Designing a minibinder against ribosomal silencing factor RsfS

The starting design was a 94-residue minibinder that laid four strands, with their neighboring loops, against the ribosomal silencing factor RsfS from an Omnitrophica bacterium. Every structure described here was a computed model, and every binding outcome a prediction drawn from such models.

Target sequence: MLPKKIATTIRELAEDKKAEDVLILDVKKQSSFAHYFIITHGNTERHVTAIAENIASEMKKKGEPAWQVEGLRESKWVLLDFGSVVVHVFLKDIREFYALERLWGDAKRI

Starting binder sequence: MKPKIKEIKLSARDKRGNGKYDVLTVSIYDEENNSLAAYLRIIDKNNDGLFDELELIAAAPEMKDVVEEIAEFIKENGGVDAKELKEFLKKLLK

Predicted complex (target, then binder):
Amino acid sequence: MLPKKIATTIRELAEDKKAEDVLILDVKKQSSFAHYFIITHGNTERHVTAIAENIASEMKKKGEPAWQVEGLRESKWVLLDFGSVVVHVFLKDIREFYALERLWGDAKRI
Amino acid sequence: MKPKIKEIKLSARDKRGNGKYDVLTVSIYDEENNSLAAYLRIIDKNNDGLFDELELIAAAPEMKDVVEEIAEFIKENGGVDAKELKEFLKKLLK
Repeated sequence: MLPKKIATTIRELAEDKKAEDVLILDVKKQSSFAHYFIITHGNTERHVTAIAENIASEMKKKGEPAWQVEGLRESKWVLLDFGSVVVHVFLKDIREFYALERLWGDAKRI
Repeated sequence: MKPKIKEIKLSARDKRGNGKYDVLTVSIYDEENNSLAAYLRIIDKNNDGLFDELELIAAAPEMKDVVEEIAEFIKENGGVDAKELKEFLKKLLK
């Protein structure tokens, strides 16, 4: 699949599990390999787990398995690395503390 | 305060599909928060087996100095291979 299609599909999967404030950043100008970052949050660790597991499972079924999944055991910050697309599923308070949107503030939002 | 690192994971990827690893990923887990705390890519920009470009994907604020140490190690050596990086990362756990 094309990187943009991967990113929009993942947004839909996150929304299916009621992920909040799903943001896609176009990072092609800032990153050598990544095209898109997706940032979202859940309200509890269980909610974060549900969002992340749905994304990982459904993307695998579509032939686009994650290269790497980190942080799932704790579900405070789950990172799913799809290569051209990197997904961050945070617990809400952790998202606000890390403020990745500011780190990548020059990136175009989709 | 100096962060306590629970674990550092190093993985390699063949993104170009040419049979050579061209991206290393470094995942850093924080002991105090029991959480992922940084995720980096280190890229073999010239496809010569030397990983010389660090791309910070995300890091907790307390990991700033650790990330800078990794960046300096790579820069001072003009790029590193996966074995050299692995040995350096082991020192950060101490």

In the middle of the interface, binder residues K9, R13, T25, S27, Y29, Y39 and R41 met a polar stretch of the target's strands formed by Q68, E70 and D81. To one side, binder K15 lay against target F33 and W67, while binder E53 and E55 hydrogen-bonded to the target loop carrying S31 and S32. Elsewhere, binder L36 and A58 rested on target W77, and binder A60 and P61 reached Y98 in a target helix.

Trial 1 substituted Y to R at position 29, in the binder's second strand, and predicted affinity decreased. The tyrosine had packed against target E70 and G71, hydrogen-bonding to E70 and to the backbone of G71. Arginine traded these contacts for a salt bridge with target E74, which also put it near the positive charge of target R73. The new ion pair apparently could not pay for the repulsion and the lost fit.

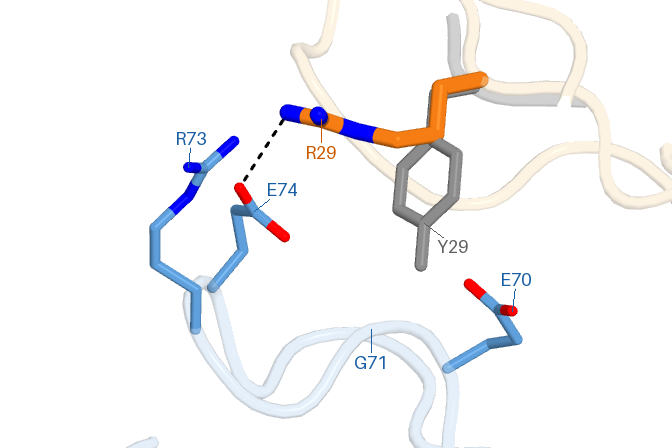
Y to R at binder position 29, with the old side chain in gray, the new one in orange, and target E70, G71, R73 and E74 in blue. The close-ups each come from a single predicted structure, whose polar contacts are dashed; only those that persist from model to model count as bonds in the text.

Trial 2, S to E at position 27 in the same strand, scored below the starting design. Serine had hydrogen-bonded to target Q68 and E70. Glutamate still touched E70 but set one negative charge beside another. Binder K9 also lost its salt bridge to E70, and binder Y29 its hold on target G71, suggesting that the repulsion unsettled the surrounding network.

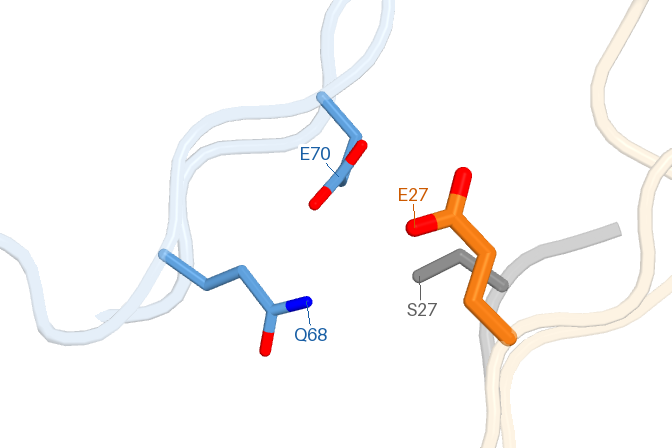
S to E at binder position 27, with target Q68 and E70.

Trial 3 combined S to N at position 35 with E to K at position 53, and predicted affinity was essentially unchanged. In its loop, asparagine lay against target K76 as serine had. In the fourth strand, lysine hydrogen-bonded to target S32 as glutamate had. A serine hydroxyl can both donate and accept, which may explain why the charge reversal was tolerated. Neither substitution was kept.

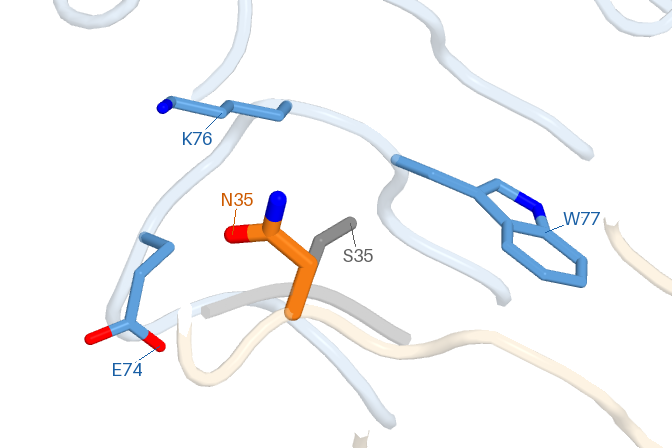
S to N at binder position 35, with target E74, K76 and W77.

In trial 4, T to Q at position 25 and Y to V at position 39 together decreased predicted affinity. Glutamine preserved the second strand's hydrogen bond to target Q68. The third-strand tyrosine had spanned target Q68, E70, L79 and D81 and hydrogen-bonded to D81, whereas valine met only the hydrophobic W77 and L79. Losing the tyrosine's reach and hydroxyl seemed the likelier cause, although neither substitution was tested alone.

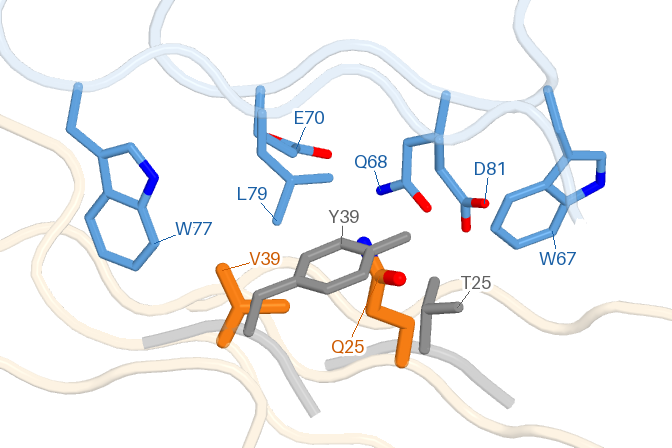
Y to V at binder position 39 and T to Q at position 25, with target W67, Q68, E70, W77, L79 and D81.

Trial 5 paired K to Y at position 9 with P to F at position 61 and scored level with the starting design. The first-strand lysine had formed a salt bridge with target E70, and tyrosine found no lasting partner. In the binder's first helix, phenylalanine only grazed target Y98, on which proline had rested. The contacts did not explain why these losses cost so little. The starting design remained the running best.

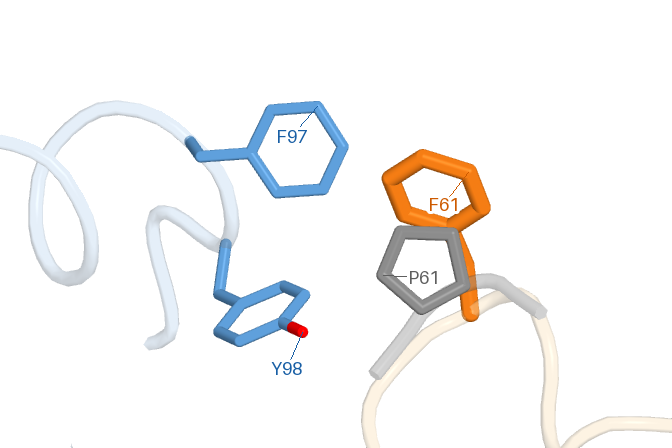
P to F at binder position 61, with target F97 and Y98.

Trial 6 substituted S to K at position 11 and N to G at position 34, and predicted affinity increased. Serine in the first strand had scarcely reached target Q68, but the longer lysine packed along it and formed a salt bridge with target E70. Loop position 34 stayed at the fringe of the interface. Other contacts shifted too, with binder N18 settling onto target F33 and W67. Added positive charge near E70 was a plausible cause, but glycine might also have eased the loop, so the credit could not be divided. Both substitutions entered the running best.

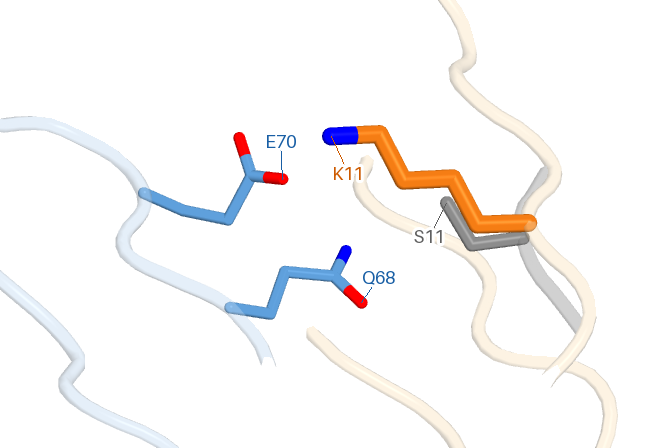
S to K at binder position 11, with target Q68 and E70.

Trial 7, N to F at position 33 of the binder, left predicted affinity about where it was. This loop asparagine had only brushed target E74 and K76 in the running best, and phenylalanine packed against K76. A ring laid on a flexible lysine probably offered little, and it was not retained.

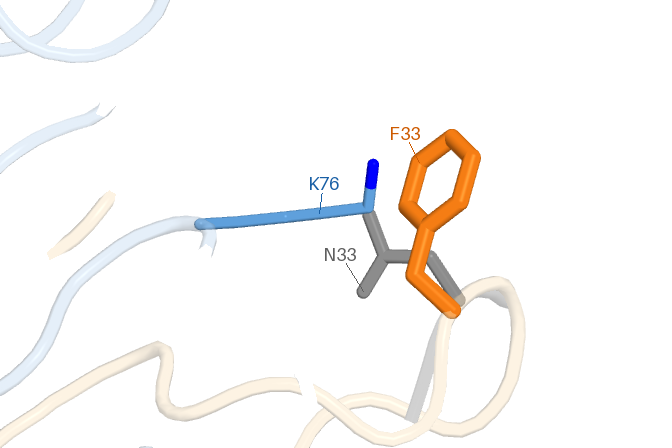
N to F at binder position 33, with target K76.

With L to M at position 56, trial 8 scored on a par with the running best. Both fourth-strand side chains made only glancing contact with target W104, so exchanging one hydrophobic residue for another of similar size presumably altered little. Leucine stayed.

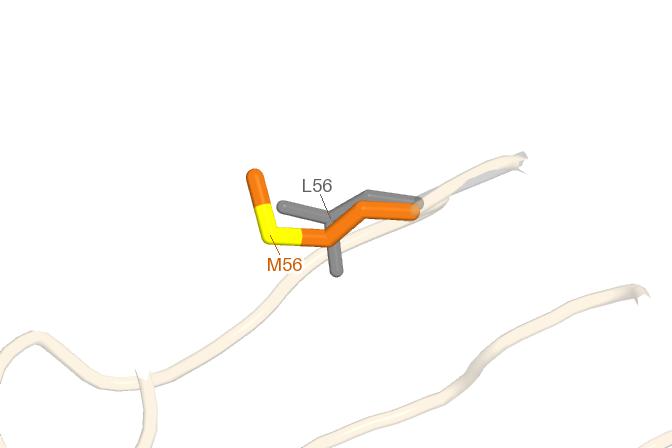
L to M at binder position 56, with no target residue near enough to be drawn.

Trial 9 substituted Y to N at position 29 and scored below the running best. Asparagine made no persistent contact with the target, giving up the hydrogen bonds to E70 and the G71 backbone along with the packing on G71. Taken with the earlier arginine, this suggested that neither polarity nor length sufficed, and that the site suited a rigid ring holding a hydroxyl at a particular distance.

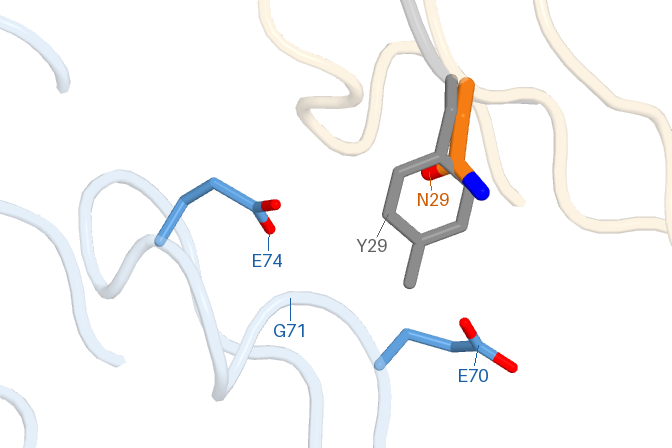
Y to N at binder position 29, with target E70, G71 and E74.

In trial 10, A to G at position 58 increased predicted affinity. The fourth-strand alanine had packed against target W77 and L100, which glycine hardly touched, so the local contacts did not explain the gain. Removing the methyl group may have let the binder seat differently, since binder K15 replaced N18 against target F33 and W67, and binder N33 came to rest on target K76. The glycine was carried forward.

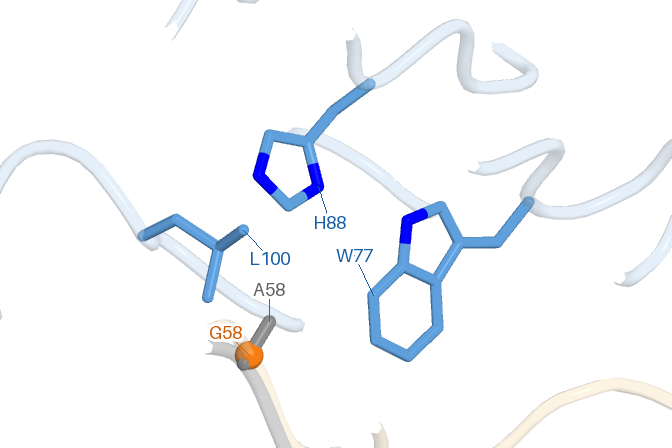
A to G at binder position 58, with target W77, H88 and L100.

Trial 11, N to T at position 33, scored about the same as the new running best. Threonine lost the packing on target K76 and only skimmed E74. Farther away, binder L56 gained contact with target L103, while the backbone of binder L36 lost a hydrogen bond to target Y98. The substitution was set aside.

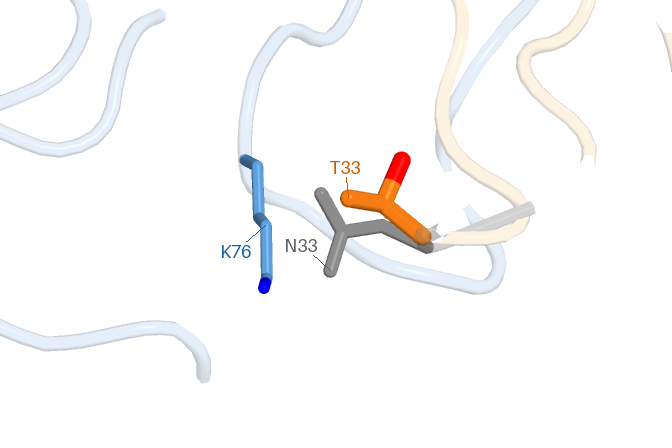
N to T at binder position 33, with target K76.

Trial 12 substituted N to E at position 33, and predicted affinity held steady. Glutamate kept the packing on target K76 and added a salt bridge to it. Charged groups must shed some water to pair, and that cost may have cancelled the benefit. The running best did not change.

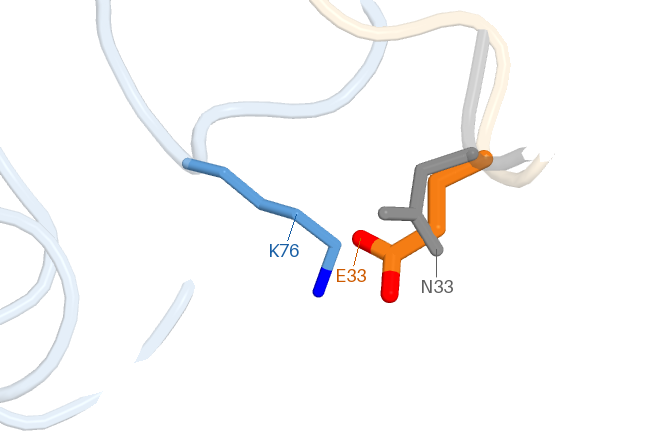
N to E at binder position 33, with target K76.

In trial 13, N to D at position 33 made no appreciable difference to predicted affinity. The shorter acid also formed a salt bridge with target K76, though without the packing. Aromatic, small polar and acidic residues had now fared alike, implying that this loop position contributed little. Asparagine was retained.

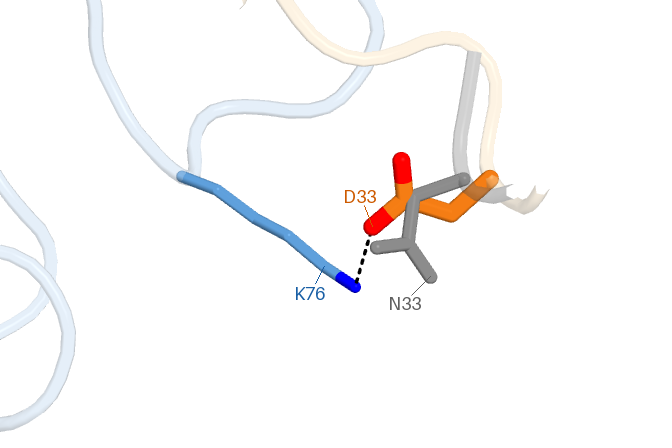
N to D at binder position 33, with target K76.

Trial 14 substituted K to A at position 15, and predicted affinity increased greatly. The loop lysine had lain against target F33 and W67, and alanine kept contact with both rings using only a methyl group. Binder R16 also came against target F33, binder T25 against target Q68, and binder I43 against target S32, although binder K11 and S27 lost contacts with Q68. A small nonpolar residue probably suited this aromatic patch because it spared the cost of confining a long, charged side chain. The alanine joined the running best.

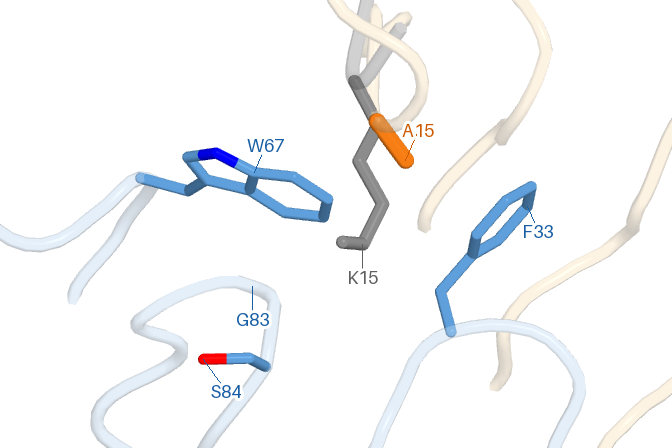
K to A at binder position 15, with target F33, W67, G83 and S84.

Trial 15 combined L to Y at position 36 with A to V at position 59 and scored far below the running best. The loop leucine had packed against target E70 and W77, and tyrosine extended this to G71 and L79. Position 59, in the fourth strand, had only marginal contact before and after. Binder Y29 lost its packing on target G71, so the new ring may have crowded it, though the branched valine could also have strained the fit. A wider footprint for one residue did not ensure higher predicted affinity.

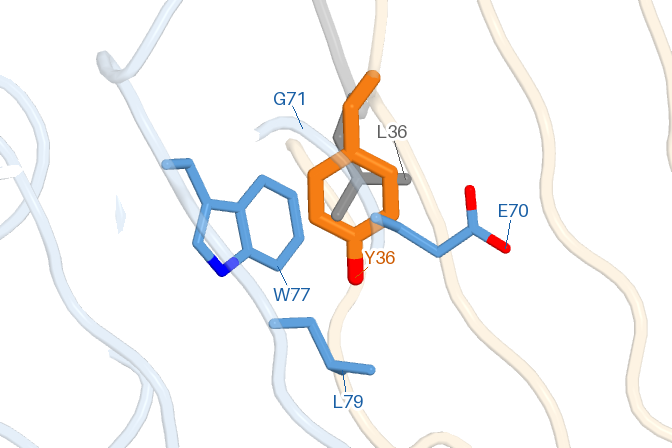
L to Y at binder position 36, with target E70, G71, W77 and L79.

In trial 16, L to I at position 36 and R to Q at position 41 sharply decreased predicted affinity. Isoleucine touched target E70 and W77 just as leucine had. The third-strand arginine had formed a salt bridge with target D81 and a hydrogen bond to the backbone of G83, and the shorter, neutral glutamine made neither. Binder R13 paired with D81 instead and lost its bond to the backbone of target W67. Removing the arginine was the more evident explanation, but both designs altered at position 36 fared badly, so a need for leucine's shape could not be excluded.

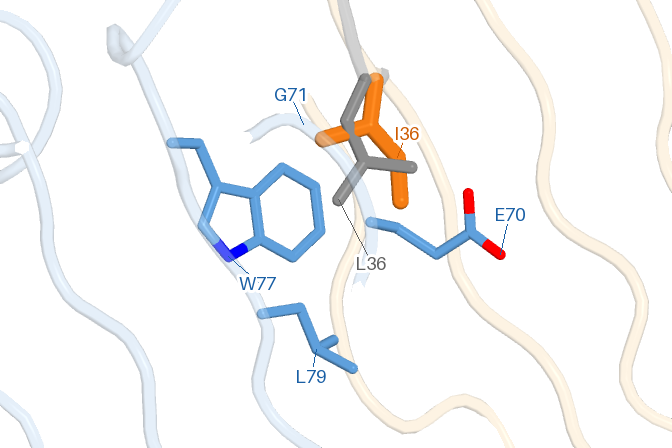
L to I at binder position 36, with target E70, G71, W77 and L79.

The best design overall came from trial 14 and carried S to K at position 11, K to A at position 15, N to G at position 34 and A to G at position 58. It scored far above the starting design, and its interface was predicted with confidence.

Final binder sequence: MKPKIKEIKLKARDARGNGKYDVLTVSIYDEENGSLAAYLRIIDKNNDGLFDELELIGAAPEMKDVVEEIAEFIKENGGVDAKELKEFLKKLLK

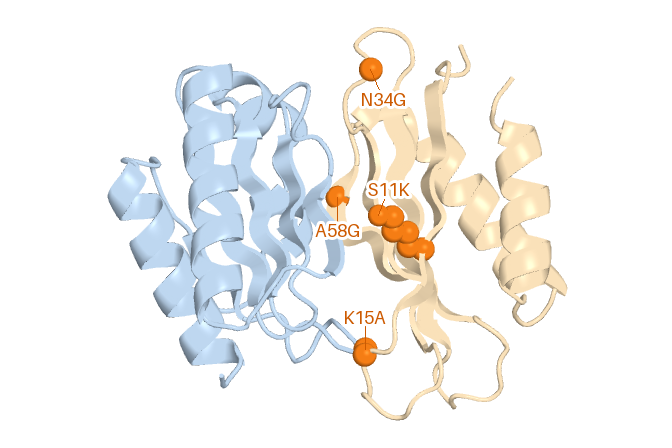
The whole final complex, with the target in pale blue, the binder in pale orange, and the side chains that differ from the start as orange spheres.

The predictions favored a binder that met target Q68, E70 and D81 with hydrogen-bonding groups and positive charge. On the binder, that meant tyrosine at position 29 and a small hydroxyl side chain at 27, supported by R13 and T25. Paired substitutions pointed less directly to lysine at 11, leucine at 36, tyrosine at 39 and arginine at 41. Beside the target's aromatic residues, small side chains were favored: alanine at binder position 15 against target F33 and W67, and glycine at 58 near target W77. Binder E55 and I57 held the target's serine-containing loop and F37 respectively, but were never varied.

Binder positions 9, 33, 35, 53, 56 and 61 tolerated the substitutions tried, and a salt bridge to target K76 brought no predicted gain. The models argued against an acid at position 27 beside target E70, an arginine at 29 beside target R73, and shortening the side chain at 29. With less certainty, they also disfavored shortening 39 or 41 and adding bulk at 36 and 59 together.